# Mutating an antibody Fv against the acyl carrier protein AcpXL

The starting design is an antibody Fv that sits against a largely helical, acid-rich face of AcpXL, an acyl carrier protein from Alphaproteobacteria. Every structure and outcome described here is computed, and none is measured.

Target sequence: MENIEEKVLELVRKQTGIDPKQITPNRKFEDLNLDSVAIVELVFSLEETFDISIPFEGLDESEIKKHFYNVSSLADHIKDLLQKNA

Starting design: VH: QVQLVESGGGLVKPGGSLRLSCAASGFTIKGFMASWVRQAPGKGLEWVGRIFSKAYYYTTDYAAPVKGRFTFSRDDSKNTLYLQMSSLKTEDTALYYCTTGDVSKKKSRGRLEYWGQGTLVTVSS VL: DIQMTQSPSSLSASVGDRVTITCRASQSIDNKLNWYQQKPGKAPKFLIYAADNLGGGVPSRFRGSGSGTDFTLTISSLQPEDFATYYCQQFDSSPWTFGQGTKVEIK

A model of the two together, with the target as the first chain:
């Protein structure tokens, strides 16, 4: 199985169109000017790639920012979701 | 039987407006992303955009030629999708299809499995 | 935007022929390519998901292959109902784009 963080990094680089050098595991998403379509597309791509459901509806802004802070935090969230289904 | 039926097409002058509807039956549209695709007479297929489900806050994504002029919406309680068109141009003349993915399988974001038969929009002086 | 170029634009073939249609993407799209069939006056019909996965109810004579930038739709033995226009479509990135179509006509 591919490294989860590496796969998330790949998808973020693809969905944003930002220079891949600007996207690292610790780079804050808020510093990348991601719009809502890019974020939703990323979530949809992650759900398809990992065959999981990423709860998005009903989250307030602070919960979304926690999980979508950077690639590392998003990868940790995906790891947690995968473990719940094990 | 899964079915999508578009309606609301017609003849309209440049600068005009028109509202298309897409009624779904045989499944519940609520959980699914949907797309609009158009086909000018004698031409190929052109993606117009998409509307995500409630789980993704009904987020919309538009092709550049229609952005700012077309608005997608949906009423999940009526199992219906909508396309509001404004500032119509002659190049918007096309048969407009609504389409959605595989309603019986796990999510596939790129799949356009079910199609309506289309509704014709003609924009002419 | 990712441009999708189909080849040939049209072809003539007889029932029983092996038909090959190609689709080229302007950049790598991994396997994120679908194929559709459209008969005159009808809506497109979904054929193949993600390069090589047949849609439900699609005859096994249809086969998709390829990855990256080069993709192929093959009909192993053309049937009378297969005379139609075929489209590829990438779903790798927005905007989703279609090839210009390949018309398969009876010889």

Numbering runs sequentially along each chain. Heavy-chain M33, F52, Y56 and T59 cover a hydrophobic patch formed by target V37, V40, V43 and F44. Around it, heavy-chain R50 and R109 form salt bridges with target E41, and heavy-chain K106 forms one with target D51. Light-chain Y49 hydrogen-bonds to target E48, and light-chain D92 pairs with target K14.

Each variant is made from and compared with the parent sequence, meaning the best design so far.

## Light-chain Y49F/D92S

Before Y49F/D92S goes on the order sheet, does it hurt predicted binding? No, it is essentially neutral, and the parent sequence stays.

Framework residue 49 loses its hydroxyl and its hydrogen bond to target E48, while the serine in CDR-L3 gives up the salt bridge to target K14. Light-chain K32 gains a salt bridge with target E48, which may compensate.

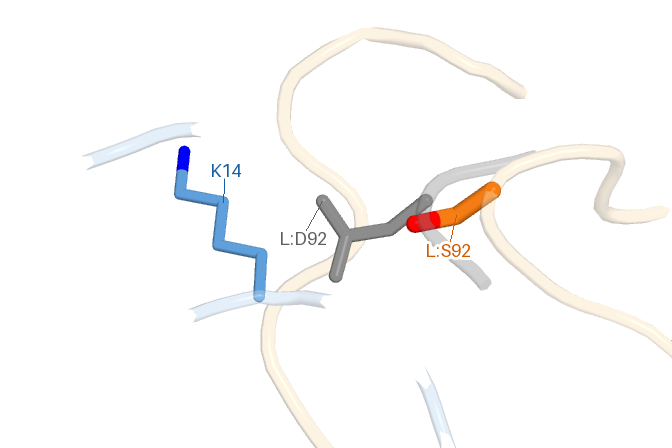
Light-chain D92S beside target K14, with the old side chain gray, the new one orange and target residues blue. Only one of the repeated predictions is pictured each time, with dashes for its possible hydrogen bonds; some don't hold up in repeat predictions, and the text doesn't count them.

## Light-chain D30V/D92E

Could you check whether D30V/D92E gives the target a stronger partner? No, the prediction is an equivalent one, so neither mutation is kept.

Valine removes a CDR-L1 negative charge near target E10. Glutamate keeps the charge at position 92 but does not hold target K14. That salt bridge has now gone in two variants without a net cost, suggesting that it contributes little.

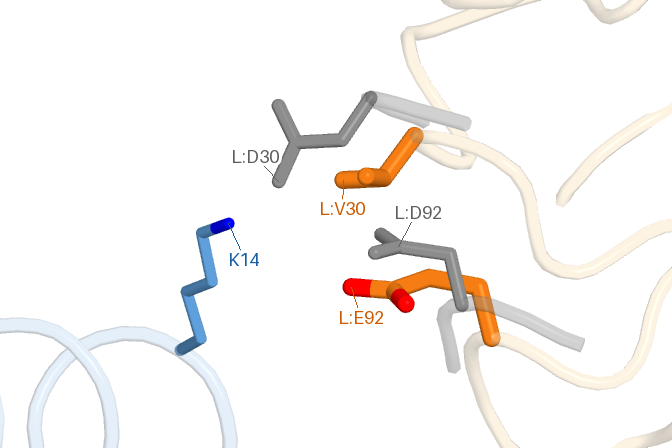
Light-chain D92E and D30V, shown with target K14.

## Heavy-chain A55K/V103I

Does the A55K/V103I variant bind more tightly or more loosely than the parent sequence? More tightly, in the prediction, and it becomes the new parent.

The CDR-H2 alanine only grazes target F56 and E57. Lysine packs against both, forms a salt bridge with target E47, and hydrogen-bonds to target S53 and the backbone of target I54. A long, positive side chain suits this acidic edge. Position 103 in CDR-H3 has no steady contact before or after, so lysine is the more visible explanation, although the pair is not separated.

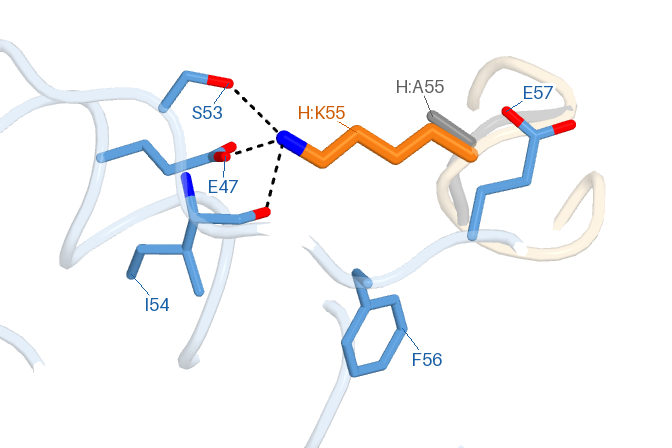
Heavy-chain A55K with target E47, S53, I54, F56 and E57.

## Heavy-chain K107W/R109N

Which way does predicted affinity move with K107W/R109N? It stays put, and so does the parent sequence.

In CDR-H3, K107 rests on target D51, while R109 now lies against target E48 and hydrogen-bonds to it through the backbone. The tryptophan merely brushes target E48, and the asparagine settles on target F44. Neither positive charge seems essential here.

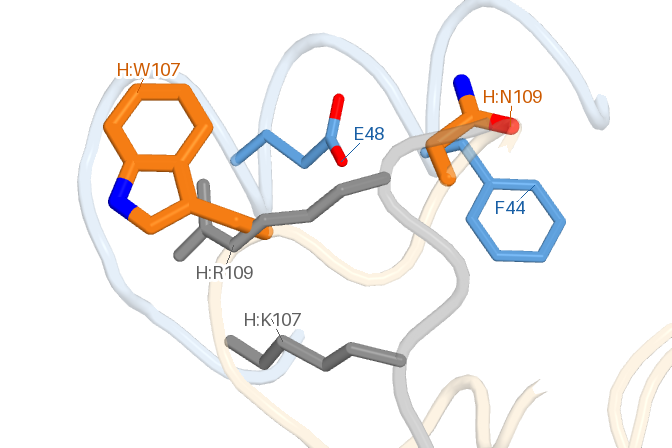
Heavy-chain R109N and K107W near target F44 and E48, with the old binder laid onto the new pose.

## Heavy-chain R50E/T59S

Does the R50E/T59S variant bind the target more tightly than its parent? No, modelled binding is weaker, and the variant is dropped.

Glutamate replaces the CDR-H2 salt bridge to target E41 with two negative charges close together. Serine, lacking threonine's methyl group, keeps target V40 but loses target V37. Repulsion is a likely cause, though the lost packing may share the blame. New contacts from heavy-chain K107 to target F44, E47 and E48 do not rescue the variant.

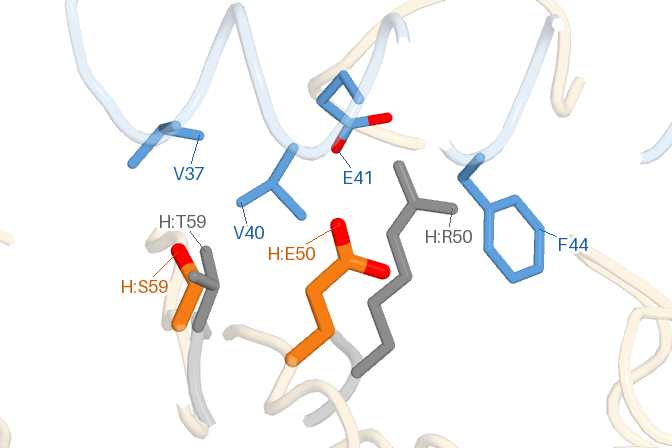
Heavy-chain T59S and R50E with target V37, V40, E41 and F44.

## Heavy-chain K54R

Does K54R make the association less stable? No, computed stability is about the same, and lysine stays.

Both side chains pack on target E57 and form a salt bridge with it. This CDR-H2 position appears to accept either long, positive residue.

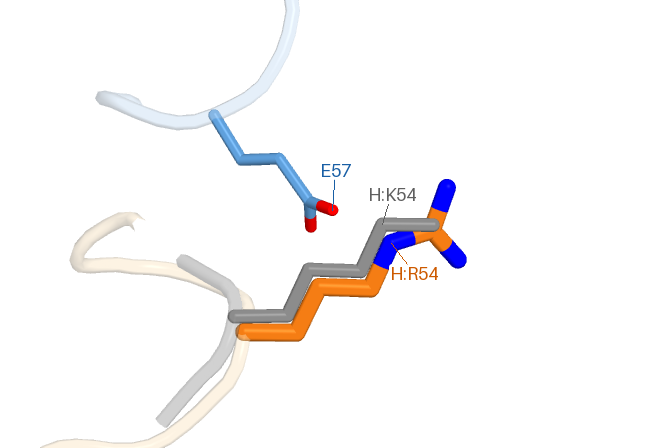
Heavy-chain K54R beside target E57.

## Heavy-chain Y57L

Before Y57L is ordered, is it expected to hurt binding? No, it makes essentially no difference, and it is not adopted.

The CDR-H2 tyrosine packs on target F56 and hydrogen-bonds to its backbone. Leucine makes no steady contact, and heavy-chain K55 also stops packing on target E57. These contacts apparently carry little of the interface.

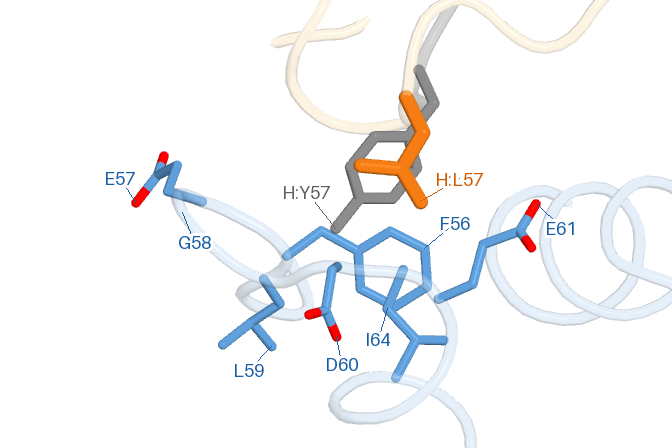
Heavy-chain Y57L beside target F56 through E61, and target I64.

## Heavy-chain Y56L

Could you check whether Y56L makes a stronger partner for the target? No, it is predicted to make a weaker one, so tyrosine stays.

This CDR-H2 tyrosine lies on target V40, F44 and E47, and hydrogen-bonds to the last. Leucine still reaches target V40 and F44 and adds target F56, but the pose shifts, and heavy-chain K55 loses its bonds to target E47 and S53. A branched hydrophobic side chain seems a poor substitute for the flat ring.

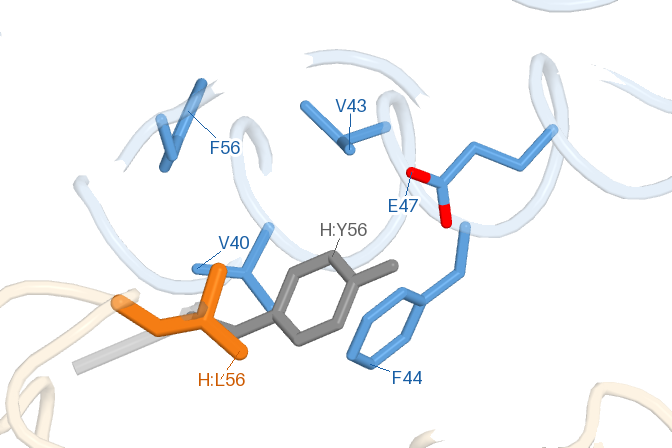
Heavy-chain Y56L with target V40, V43, F44, E47 and F56.

## Heavy-chain Y56F/S108G

Would you tell me whether Y56F/S108G binds more tightly or more loosely? Neither: it is predicted to bind about as well, and the parent sequence is retained.

Phenylalanine gives up the hydrogen bond to target E47 but covers target V40, V43, F44 and F56. In CDR-H3, glycine loses serine's faint contact with target E48, while heavy-chain R109 gains salt bridges to target E41 and E48. Compared with leucine, this suggests that the ring matters more than its hydroxyl.

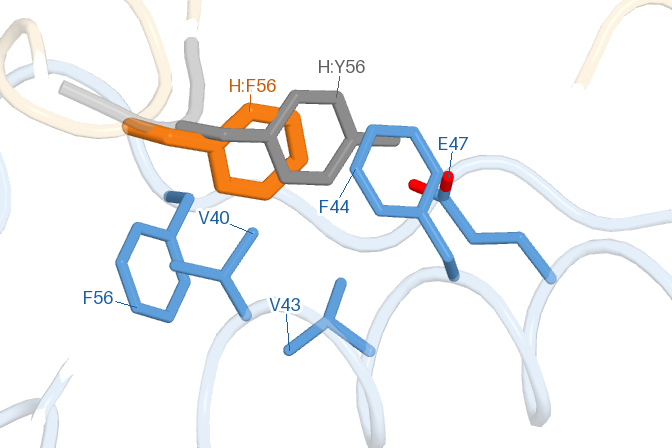
Heavy-chain Y56F with target V40, V43, F44, E47 and F56.

## Heavy-chain Y57R/G110I

In which direction does Y57R/G110I move the computed affinity? Neither up nor down, so the pair is left behind.

Arginine preserves the packing and backbone hydrogen bond at target F56 and adds a bond to the backbone of target L59. The CDR-H3 glycine only skims target E48, and isoleucine finds no steady contact. The extra hydrogen bond brings no net gain, consistent with a permissive position 57.

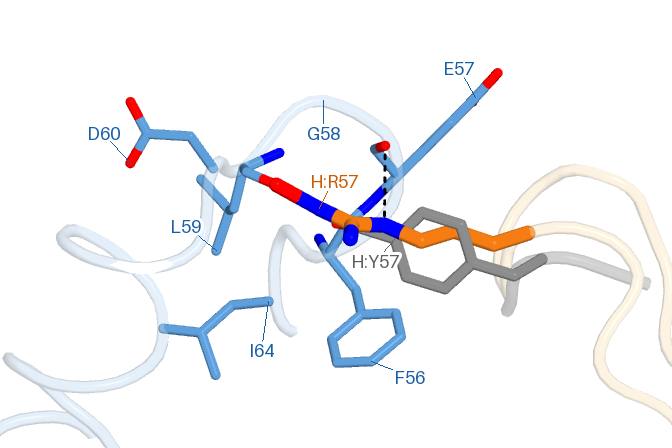
Heavy-chain Y57R beside target F56 through D60, and target I64.

## Light-chain S94D

Does the S94D variant hold the target more tightly than the parent sequence? No, predicted binding is essentially unchanged, and serine stays.

The CDR-L3 serine makes only glancing contact with target E41, and aspartate puts a like charge near it. Unlike heavy-chain R50E, this mutation destroys no salt bridge, which may be why it is tolerated.

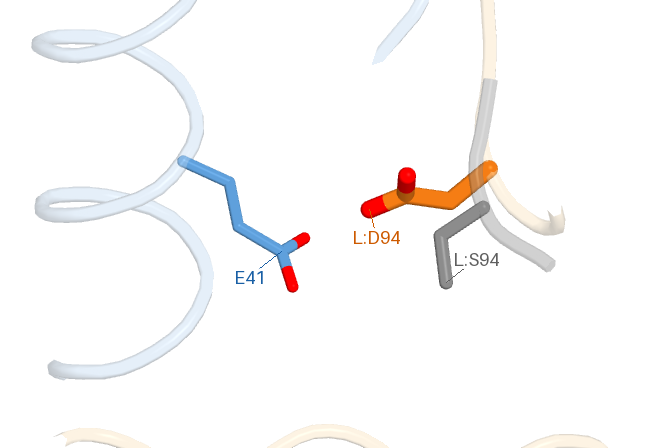
Light-chain S94D beside target E41.

## Heavy-chain K55E/Y57I

Does K55E/Y57I destabilize the complex? No, modelled stability is about the same, and the parent sequence stands.

Glutamate loses the lysine's bonds to target E47, S53 and I54 and sits near the like charge of target E57. Isoleucine keeps the packing on target F56 without the hydrogen bond. The pose shifts, and heavy-chain K106 comes to rest on target E47 and E48. The contacts do not readily explain so mild a result, which cautions against crediting heavy-chain K55 alone for the earlier gain.

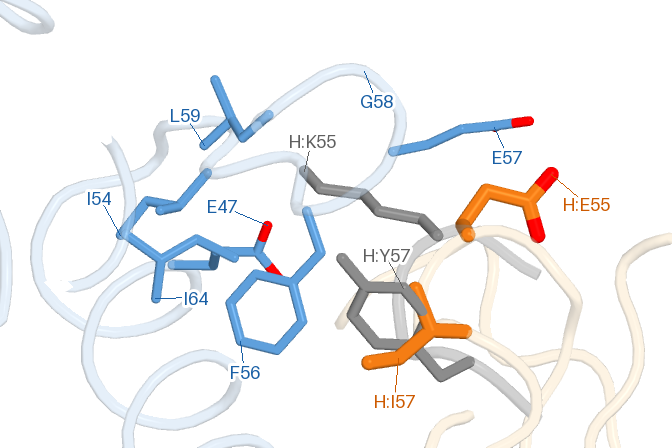
Heavy-chain K55E and Y57I with target E47, I54, F56 through L59, and I64.

## Heavy-chain F52M/R109F

Before F52M/R109F joins the order, does it hurt predicted binding? Yes, binding suffers severely, and the variant is discarded.

In the parent, F52 of CDR-H2 covers target V40 and F44, and R109 lies against target E48. The variant has no reliable modelled pose, so its contacts cannot be read. Because asparagine is tolerated at 109, suspicion falls on swapping the rigid ring at 52 for flexible methionine. However, phenylalanine at 109 could also be a poor fit beside an acidic residue.

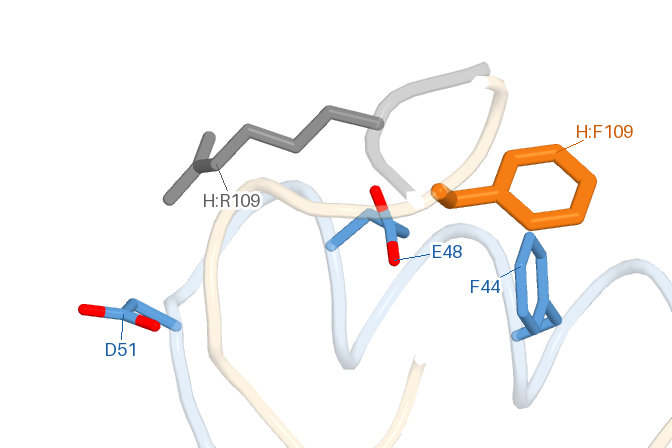
Heavy-chain R109F near target F44, E48 and D51, with the variant laid onto the earlier design's pose.

## Heavy-chain Y56P

Could you check whether Y56P gives the target a stronger partner? No, the prediction is a weaker one, and the mutation is not kept.

Proline touches target V40 and F56 but loses target F44 and E47, and it also constrains the loop backbone. As with leucine, the pose shifts and heavy-chain K55 lets go of target E47 and S53. The aromatic ring may help seat this whole loop.

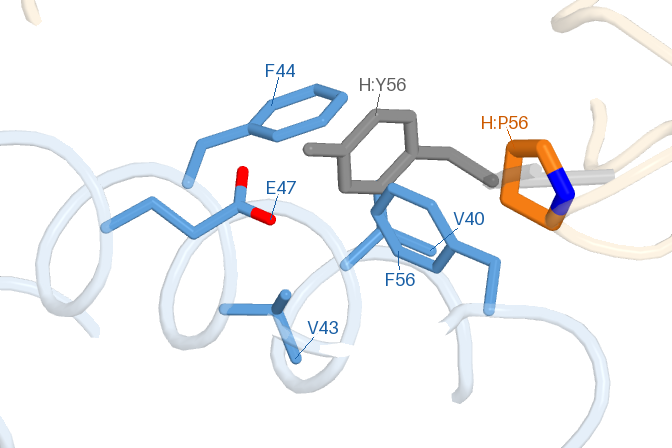
Heavy-chain Y56P with target V40, V43, F44, E47 and F56.

## Heavy-chain Y56F/S108N

Does Y56F/S108N bind more tightly or more loosely than the parent sequence? Neither, by prediction, so the parent continues.

Phenylalanine again covers target V40, V43, F44 and F56 without bonding to target E47. Asparagine loses serine's slight touch on target E48, and heavy-chain R109 gains a salt bridge to target E41. The same outcome with a different residue at 108 supports the idea that either aromatic residue serves at 56.

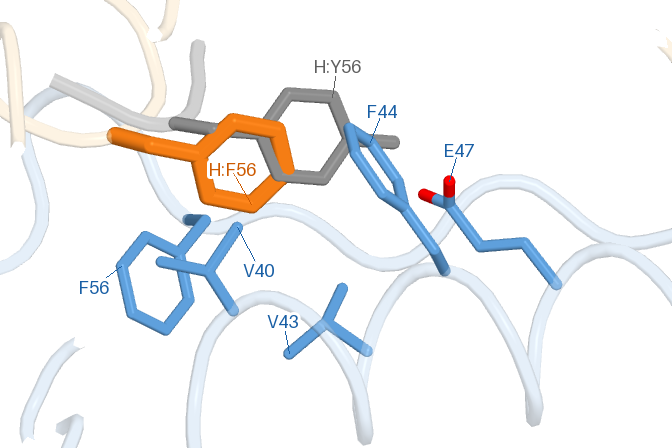
Heavy-chain Y56F among target V40, V43, F44, E47 and F56.

## Heavy-chain R50K/L112K

Which way does predicted affinity move with R50K/L112K? Upward, and this variant becomes the parent sequence.

Lysine at 50 preserves the salt bridge to target E41, while position 112 in CDR-H3 has no steady contact as either residue. The gains appear elsewhere: heavy-chain F52 packs on target E41, heavy-chain R111 pairs with target E48, and light-chain K32 hydrogen-bonds to target S45. Heavy-chain Y57 loses its backbone bond to target F56. Subtle repacking or added positive charge near an acidic surface could be responsible, and neither mutation can be credited alone.

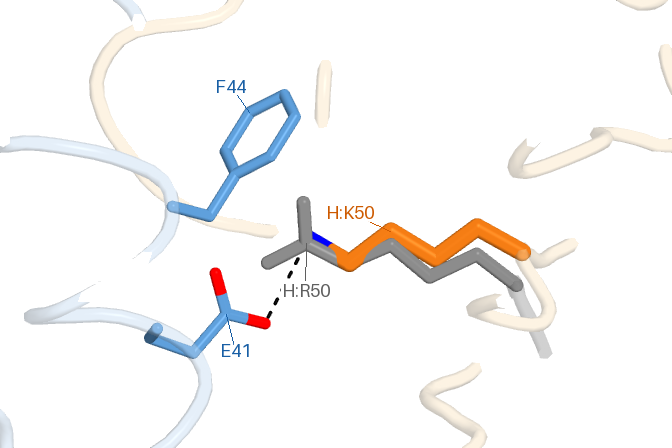
Heavy-chain R50K with target E41 and F44.

## Heavy-chain K106P

Does the K106P variant bind the target more tightly than its parent? Yes, it is predicted to, and the mutation is carried forward.

In this parent, the CDR-H3 lysine lacks its original salt bridge and only brushes target N85. Proline packs against the target loop at D51, I52 and S53, and may also stiffen CDR-H3 in a suitable shape. Heavy-chain Y57 regains its bond to the backbone of target F56, while heavy-chain M33 leaves target F44 and heavy-chain F52 leaves target E41. A compact ring that fits seems worth more than an unpaired charge.

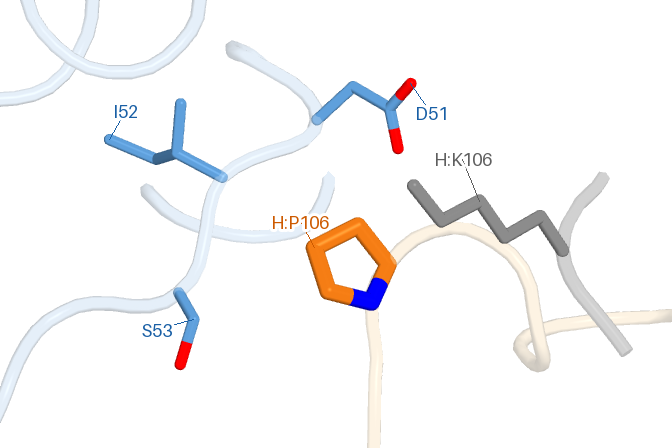
Heavy-chain K106P with target D51, I52 and S53, with the old binder laid onto the new pose.

## The resulting design and what the target favors

The best design overall carries heavy-chain R50K/A55K/V103I/K106P/L112K. It is predicted to bind far better than the starting design, with a confidently modelled interface in which heavy-chain I103 now also packs on target F44.

Final design: VH: QVQLVESGGGLVKPGGSLRLSCAASGFTIKGFMASWVRQAPGKGLEWVGKIFSKKYYYTTDYAAPVKGRFTFSRDDSKNTLYLQMSSLKTEDTALYYCTTGDISKPKSRGRKEYWGQGTLVTVSS VL: DIQMTQSPSSLSASVGDRVTITCRASQSIDNKLNWYQQKPGKAPKFLIYAADNLGGGVPSRFRGSGSGTDFTLTISSLQPEDFATYYCQQFDSSPWTFGQGTKVEIK

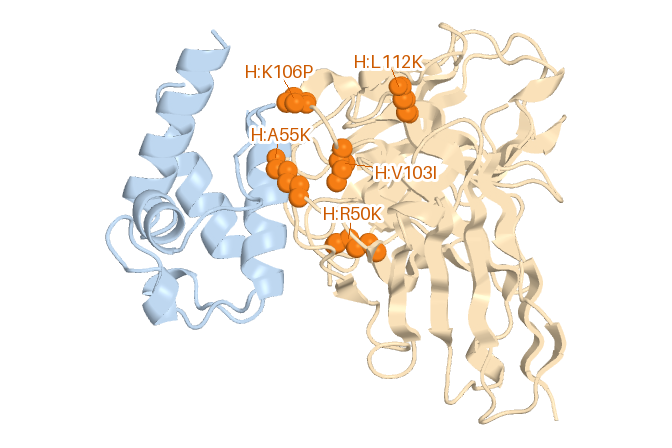
The whole final complex, with the target pale blue, the binder pale orange and side chains that differ from the start as orange spheres.

The predictions favor aromatic cover for target V40 and F44: tyrosine or phenylalanine at heavy-chain 56 and, less certainly, phenylalanine at heavy-chain 52. Around that patch they favor positive side chains, above all at heavy-chain 50 facing target E41. Heavy-chain 54 and 55 meet target E57 and E47 in the same way, though the need for their charge is less clear. Proline at heavy-chain 106 suits the target loop from D51 to S53. Heavy-chain 57 and the tested light-chain positions appear flexible in what they accept.

The predictions argue against leucine or proline at heavy-chain 56, against reversing the charge at heavy-chain 50 while trimming heavy-chain 59, and most strongly against combining heavy-chain F52M with R109F.